# Interface mutations in a minibinder against a Bacilli N-acetyltransferase domain

The starting design is a three-helix minibinder of 65 residues, modelled against an N-acetyltransferase domain-containing protein from Bacilli. Its first helix lies across the target's β-strands, its second touches a loop, and its third reaches between target helices and strands. All structures and effects on binding described here are inferred by computation, not observed in experiments.

Target sequence: MYYRLAEKEDYPVLVELWEKSVRASHTFLNEQDLLAIKQELPTYFPQVTLKIWYDYDQLVGFSGTTEHHLEMLFLAPQHRQKGLGSQILQQLIEKDHIRSVDVNTQNEAGLHFYLKQGFLVTGESPLDGQGRPYPLTHLTLKK

Starting design: MSIDEEYERMMREFKEFERLFSEFYKEMKEKGYDDLTIRQLFHLLLLKNGNKKYQIYFMRMVMAN

The predicted pose of the binder on its target:
């Protein structure tokens, strides 16, 4: 599997992928909050190193990083539970030196994914970055 | 700066950011603004001030796999 850096022309397809992914994995998120985040998402894309990931010729997901923090990792729902997320994360660890990530505490599958990859819980925030009642679990990769 | 020192600095900055937004949110709720308006106003303030780190911290709400 390989990646390329996203360009502005890619943003609409990434927003669509994000929405499908989040509707499948973040069922605790109410509709108004989801739509508000969706509208803002393109303003965040230029602020991260944004990679689009492919398995053969199929777009499977995207990642966003700042320094050593993983800000975003989203897979299309049909590509989940197949080890592709683990392959992407290992490349991010090896090549981008990712050492930390935040996950919504209510996203149990996401939390278990990072714990299985060797991340450890280092803290929690009771609210998300915009002060919504969606707590965050903070994780770091020890070593 | 080491990666561990960088992480600790980032977490201190994120906690200060959380405090700043919480104070802004409380003040605006007391003035009768709704949540959408409050977030839009704060986002505009972050853009006006050019604080790139706080703009990233403001979006820390979306991780899935």
């Amino acid at each position: 599997m390989y990646y390329r850096l996203a360009e502005k022309e890619d943003y609409p397809v990434l927003v669509e992928l994000w929405e499908k992914s989040v509707r499948a994995s973040h069922t605790f998120l109410n509709e108004q909050d989801l739509l508000a985040i969706k509208q803002e998402l393109p303003t965040y894309f230029p602020q991260v190193t944004l990679k689009i990931w492919y398995d053969y010729d199929q777009l499977v997901g995207f990642s966003g990083t700042t320094e050593h923090h993983l800000e975003m990792l989203f897979l299309a729902p049909q590509h989940r539970q197949k080890g592709l997320g683990s392959q992407i994360l290992q490349q991010l660890i090896e090549k981008d030196h990712i050492r930390s990530v935040d996950v919504n505490t209510q996203n149990e599958a996401g939390l278990h994914f990072y714990l299985k990859q060797g991340f450890l819980v280092t803290g929690e925030s009771p609210l998300d970055g915009q002060g919504r009642p969606y707590p965050l679990t903070h994780l770091t990769l020890k070593k | 700066m080491s990666i561990d020192e960088e992480y600790e600095r980032m977490m201190r900055e994120f906690k200060e950011f959380e405090r700043l937004f919480s104070e802004f949110y409380k003040e605006m709720k007391e003035k009768g603004y709704d949540d959408l308006t409050i977030r839009q106003l704060f986002h505009l303030l972050l853009l006006k001030n050019g604080n790139k780190k706080y703009q990233i911290y403001f979006m820390r709400m979306v991780m899935a796999n």

Each trial mutates the template, meaning the best design so far, and is compared with it. Mutations always refer to the binder.

## Helix 3 and the C-terminal tail

Trial 1 combines M11F+F21H+M59H+R60G. In helix 1, M11 rests on target H138 and F21 on target Q130 and G131. In helix 3, M59 meets target Y44 and M72, while R60 lies against target H69, forms salt bridges with E71 and D102, and shares a backbone hydrogen bond with G129. The set is predicted to be strongly deleterious, and no reliable pose emerges. Losing the arginine's charge pairing is a plausible cause, though any of the four changes could contribute.

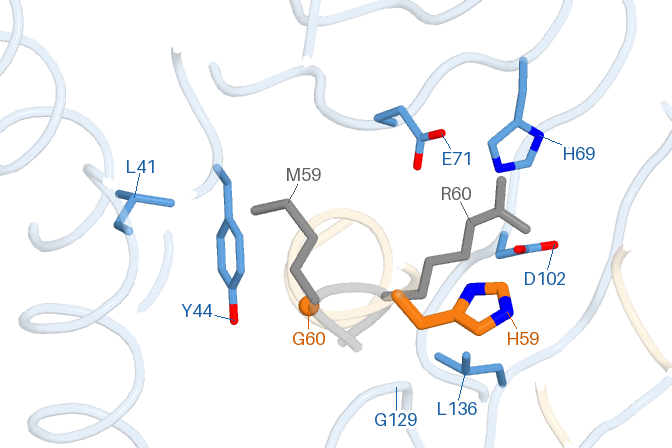
R60G and M59H near target Y44, H69, E71 and D102, with old side chains in gray, new ones in orange and target residues in blue. The close-ups each come from a single predicted structure, whose polar contacts are dashed; the discussion ignores those that don't recur across predictions.

Trial 2, M63Q+N65I, alters the tail, where M63 contacts target E71 and M72 and N65 only grazes target L73, R80, G110 and F113. The predicted effect is neutral. I65 nestles against target L75, F113 and Y114 and makes backbone hydrogen bonds to L73 and N107, but Q63 touches the target only lightly. Gain and loss may cancel, and the template is unchanged.

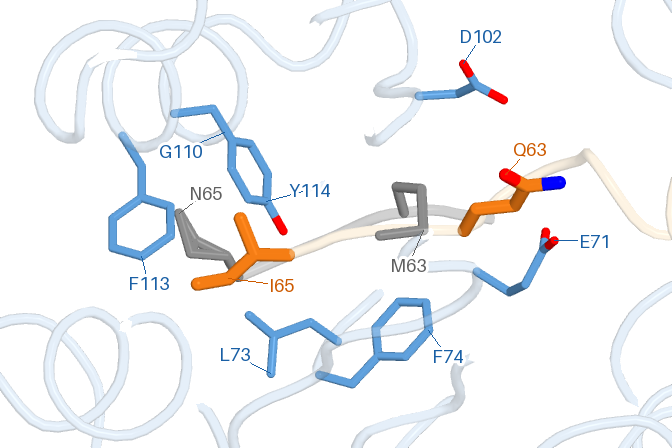
N65I and M63Q among target E71, L73, F113 and Y114.

Trial 3, F17L+N65S, changes the same loosely held terminus along with F17, which lies on target G129 from helix 1. This pair is predicted to be strongly deleterious, leaving the binder without a dependable placement. Leucine may fail to replace the ring's support of the helix bundle, but the serine's share is unknown.

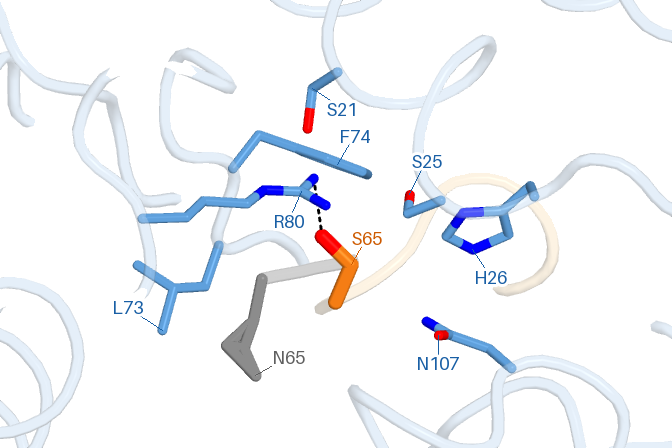
N65S near target H26, L73, F74 and N107.

## The surfaces around target Y44 and E71

Trial 4 introduces E6Q+Q55F. In helix 1, E6 hydrogen-bonds to target H68 but sits near the like-charged E67; in helix 3, Q55 touches and hydrogen-bonds to target Q47. The pair is predicted to be beneficial and becomes the template. F55 spreads over target T43, Y44 and Q47, and binder H43 and L47 now reach T43, while Q6 makes only faint contact. Aromatic coverage of this helical patch probably helps, as may relief of charge repulsion.

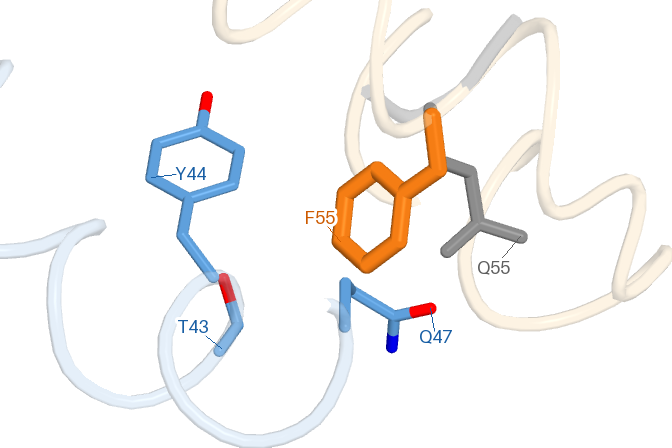
Q55F beside target T43, Y44 and Q47.

Trial 5 is H43R+R60H. H43, in helix 2, leans on target E40 and hydrogen-bonds to T43, and R60 still pairs with target E71 and D102. A strongly deleterious effect is predicted, with no trustworthy pose. Histidine is shorter than arginine and mostly uncharged, so it probably cannot sustain those salt bridges.

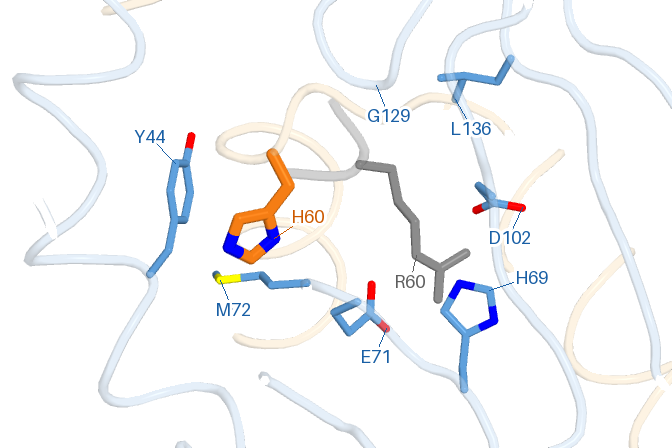
R60H near target H69, E71 and D102, with the variant laid onto the template's pose.

Trial 6, F14H+R60K, replaces the same salt-bridging arginine and F14, a helix 1 residue now touching target G129. It is predicted to be strongly deleterious, and the complex is not modelled with confidence. Lysine keeps the charge, so either arginine's reach and forked head group matter, or the more polar ring at position 14 is itself costly.

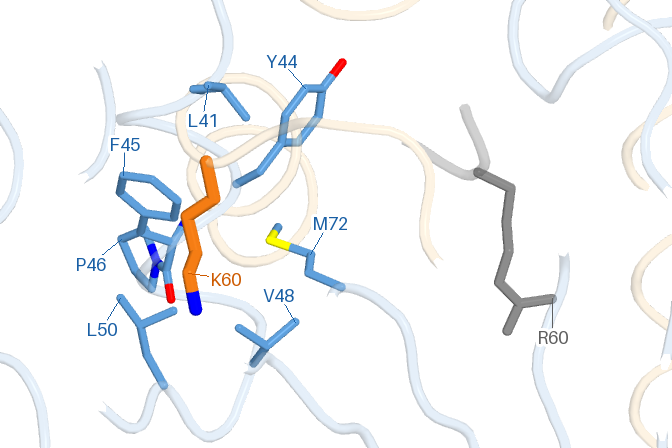
R60K near target L41, Y44 and M72, with the variant laid onto the template's pose.

In trial 7, F17V+F55Q, the old F17 merely brushes target G129, whereas F55 covers target T43, Y44 and Q47. The prediction is strongly deleterious. Q55 hydrogen-bonds to target Y44 and Q47, V17 has no lasting contact, and binder H43 loses its hold on target E40 and its bond to T43. Polar bonds seem a poor substitute for the ring at 55, although valine may also weaken helix 1.

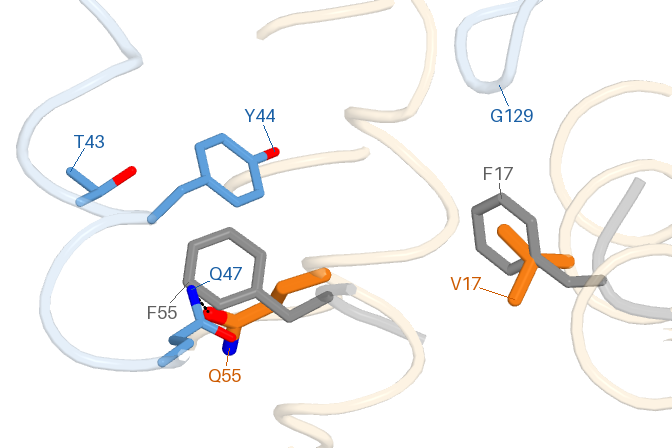
F55Q and F17V with target T43, Y44, Q47 and G129.

## The target's Q130 loop and its surroundings

Trial 8 makes R39L+F58R. From helix 2, R39 hydrogen-bonds to the backbone of target Q130 and G131, close to the like-charged R132; from helix 3, F58 rests on Q130. The mutations are predicted to be strongly deleterious, and no convincing pose is found. They remove two contacts with one loop and may bring a new positive charge near R132.

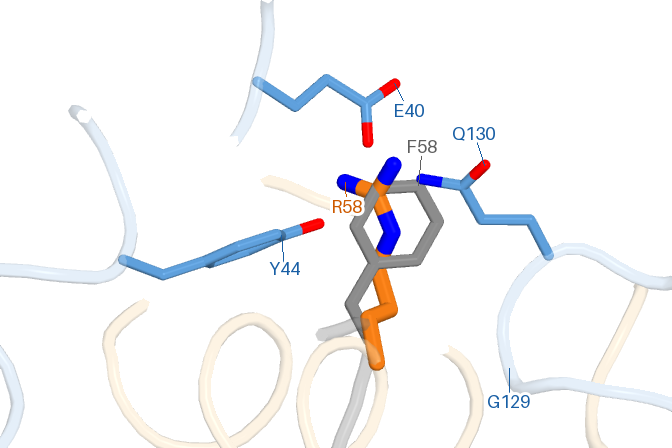
F58R near target E40, Y44, G129 and Q130.

Trial 9, F17P+F55W, revisits the light contact of F17 with target G129 and the seat of F55 on target T43, Y44 and Q47. The predicted result is strongly deleterious, without a settled pose. Proline probably disrupts helix 1, so this says little about tryptophan at 55.

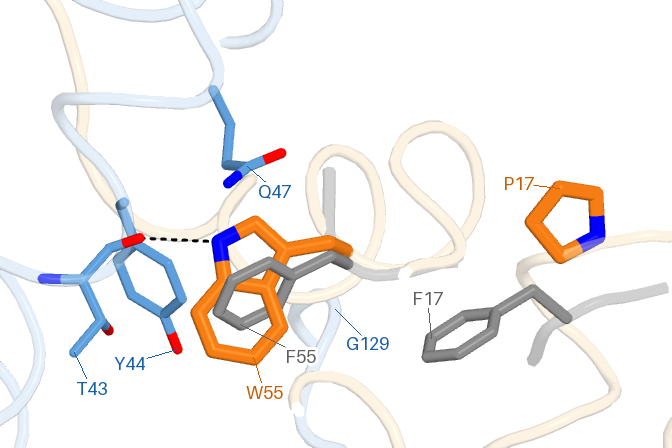
F55W and F17P with target T43, Y44, Q47 and G129.

Trial 10, R39L+F58Y, again exchanges two residues that contact target Q130. It is predicted to be strongly deleterious. The binder shifts, neither new residue stays in touch with the target, and binder F21 also leaves Q130. A weakened grip on this loop is a likely explanation, though R39L is never tested alone.

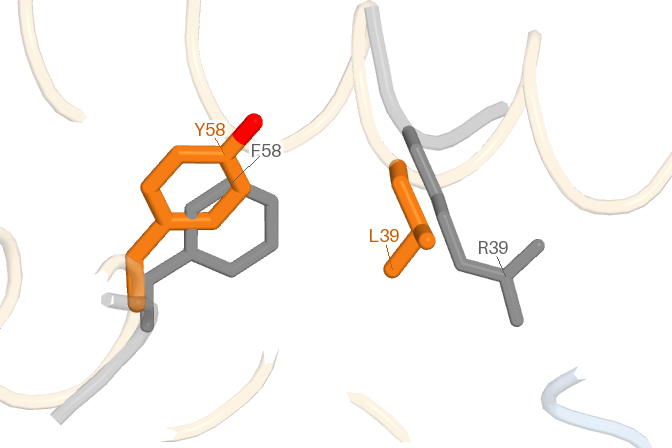
R39L and F58Y, with the template laid onto the new pose and no target residue close enough to be drawn.

Trial 11 pairs R60F+A64E, replacing the partner of target E71 and D102 and a tail alanine that touches target F74. The pair is predicted to be strongly deleterious and yields no credible complex. Phenylalanine cannot form salt bridges, and the glutamate may add unwelcome charge near the acidic residues.

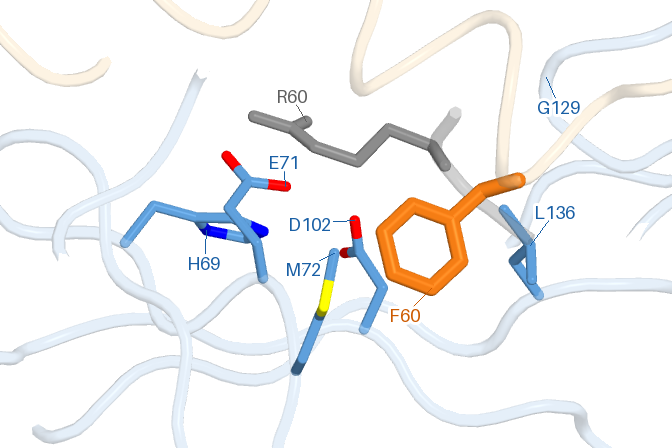
R60F near target H69, E71 and D102, with the variant laid onto the template's pose.

Trial 12 is R9E+A64G. R9, in helix 1, has no stable target contact, and A64 sits against target F74. These mutations are predicted to be beneficial and are carried forward. E9 remains out of contact, while the G64 backbone hydrogen-bonds to target H26 and N104. The pose shifts: binder E18 forms a salt bridge with target R132, and binder S22 engages Q130 as F21 and R39 release it. Glycine's flexibility may let the tail settle, though an indirect effect of E9 is possible.

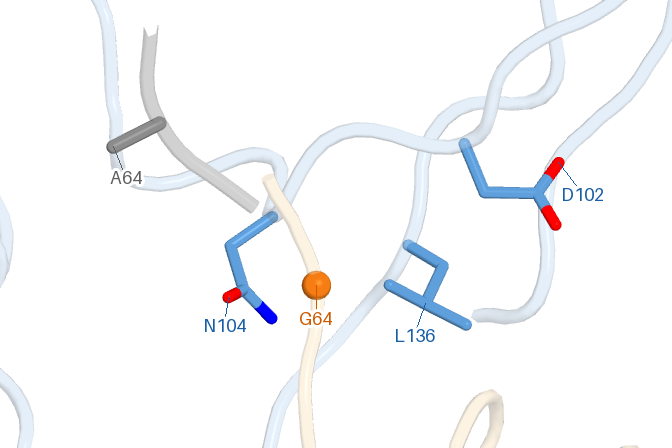
A64G near target D102, N104 and L136, with the previous template laid onto the new pose.

Trial 13 tests Y25F+L36Q. Y25, in helix 1, lies on target Q130 and G131, and L36, in helix 2, on target Q32. The change is predicted to be neutral and is not kept. Both replacements preserve these contacts, and Q36 adds a hydrogen bond to target D33. The tyrosine hydroxyl appears dispensable.

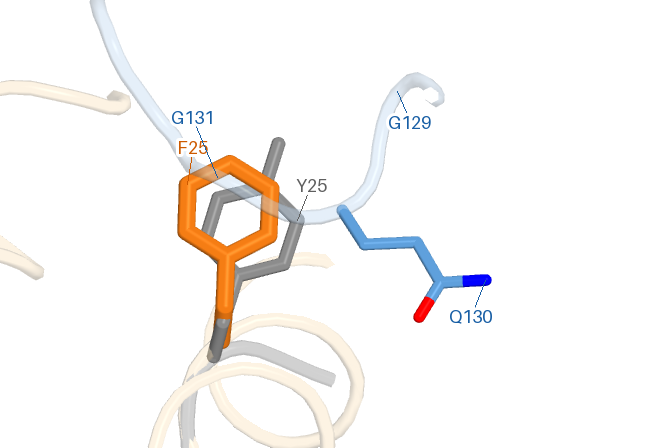
Y25F against target G129, Q130 and G131.

## The target's strand edge and helical flank

Trial 14 introduces K15R+V62H. K15, in helix 1, makes no persistent contact, and V62, in helix 3, touches target P133. A beneficial effect is predicted, and the variant becomes the template. R15 hydrogen-bonds to target S125 and the backbone of E124, despite nearing R132. H62 stays on P133, and binder R39 trades its salt bridge with target D33 for one with E40. Arginine's bonds to the strand are the likeliest gain, although they are not isolated.

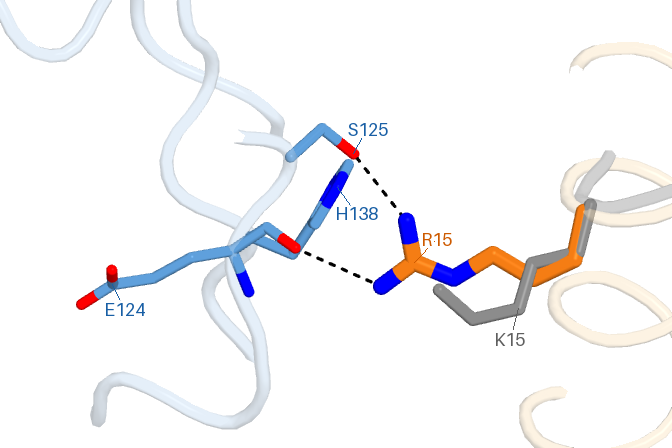
K15R beside target E124, S125 and H138.

Trial 15 combines F21Y+R39M+H43F+H62V. F21 touches target G131, R39 meets target A36 and pairs with E40, H43 contacts target E40 and hydrogen-bonds to T43, and H62 rests on target P133. The combination is predicted to be beneficial and is adopted. Y21 stays on G131, M39 moves to P133, F43 lies on E40, and the restored V62 reaches both I37 and P133. Nonpolar packing may outweigh the lost polar bonds. Arginine is thus not required at 39 in this pose, whatever sank the earlier leucine variants.

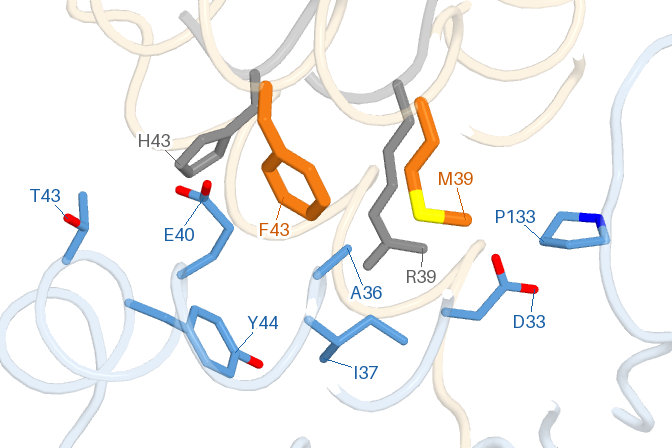
R39M and H43F near target A36, I37, E40, T43 and P133.

Trial 16 is Y7F+F55Q. Y7, in helix 1, sits on target S100 and T140, and F55 on target T43, Y44 and Q47. The pair is predicted to be strongly deleterious. F7 keeps its contacts, but Q55 retains only a hydrogen bond to Q47, while binder I56 leaves target Y44 and V62 leaves I37. As in trial 7, losing the ring at 55 is the leading suspect.

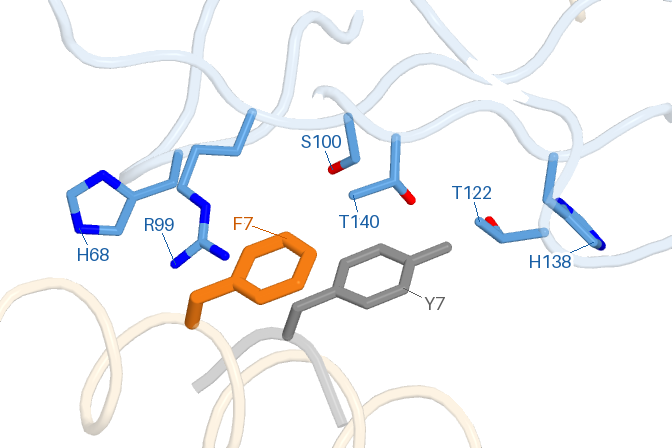
Y7F among target S100, T122, H138 and T140.

Trial 17 makes Q6E+S22A+K48E+K52E. Q6 skims target H68, S22 hydrogen-bonds to target Q130, K48 in helix 2 has no steady partner, and K52 in helix 3 touches target Q47. The set is predicted to be neutral, so the template stands. E6 regains its bond to H68 near E67, A22 still touches Q130, E48 stays free and E52 remains on Q47. These positions seem tolerant, which also points to F55 as the main gain in trial 4.

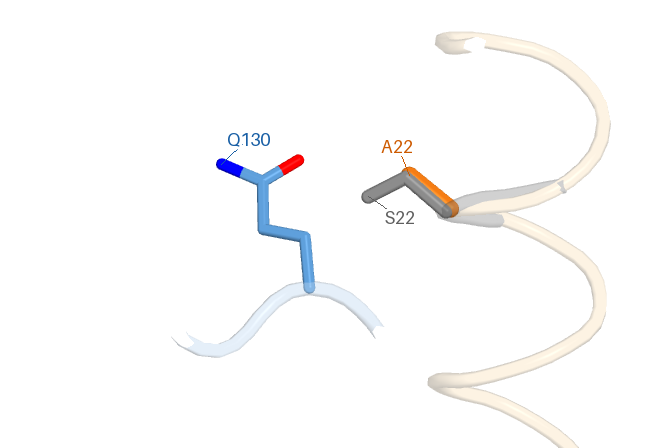
S22A beside target Q130.

Trial 18, M11L+F55L, replaces the methionine on target H138 and the ring on target T43, Y44 and Q47. The predicted effect is deleterious. L11 loses contact and L55 only grazes Y44 and Q47; binder F14, R15 and E18 also lose contacts with the target's strands. Leucine may lack the reach needed at one site and the flat surface needed at the other.

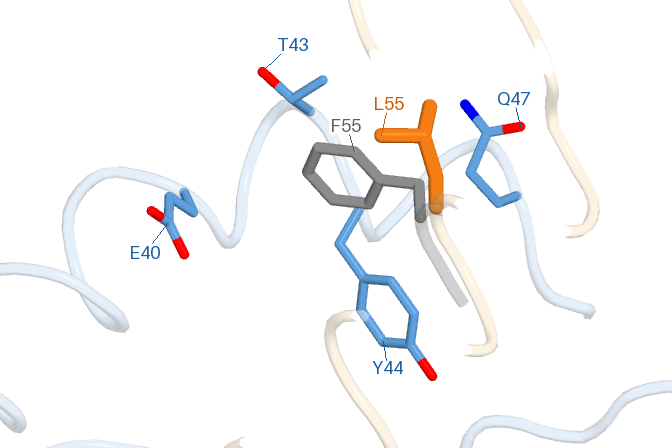
F55L near target E40, T43, Y44 and Q47.

Trial 19 is M59G+R60E, where M59 contacts target Y44 and R60 lies on target H69 and pairs with E71. It is predicted to be strongly deleterious, with no reliable pose. Glutamate probably repels E71, while glycine removes packing and may loosen helix 3.

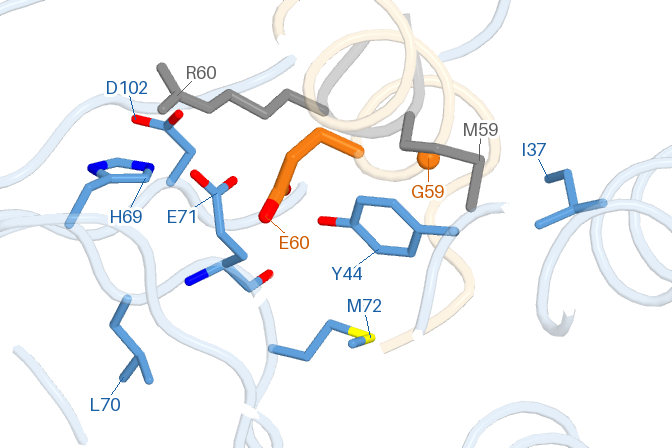
R60E and M59G near target Y44, H69, E71 and D102, with the variant laid onto the template's pose.

## What the predictions favor

The best design is that of trial 15, carrying E6Q+R9E+K15R+F21Y+R39M+H43F+Q55F+A64G. It is predicted to be far better than the start, and its interface is modelled with confidence.

Final design: MSIDEQYEEMMREFREFERLYSEFYKEMKEKGYDDLTIMQLFFLLLLKNGNKKYFIYFMRMVMGN

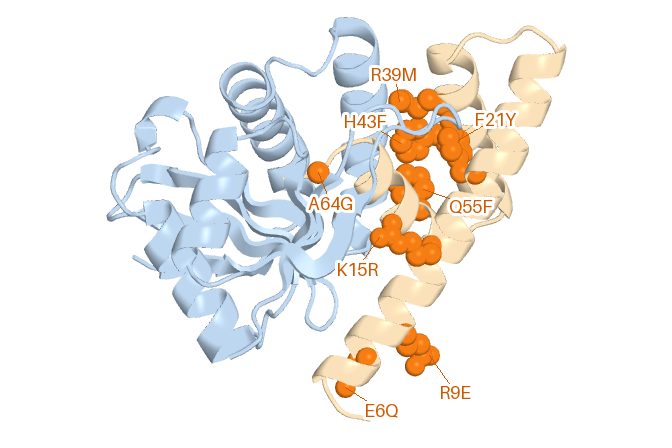
The final complex, with the target in pale blue, the binder in pale orange and side chains that differ from the start as orange spheres.

The predictions favor two anchors on binder helix 3: arginine at 60, paired with target E71, and phenylalanine at 55, covering target T43, Y44 and Q47. Binder M39, F43, M59 and V62 add nonpolar contact around target I37, E40, Y44 and P133. On helix 1, the favored arrangement has Y7, M11 and F14 lying on the target's strands, R15 and E18 bonding to target S125, and aromatic rings at 21 and 25 against the Q130 loop. Glycine at 64 suits a tail held largely by backbone hydrogen bonds. Binder positions 6, 22, 36, 48 and 52 appear more forgiving.

The changes to avoid are replacing R60, even with lysine, and putting glutamine or leucine at 55. Variants that replace F17 or F58 also fare badly, although F17's slight target contact does not explain why. Because every trial changes several residues, these preferences remain inferences from combinations.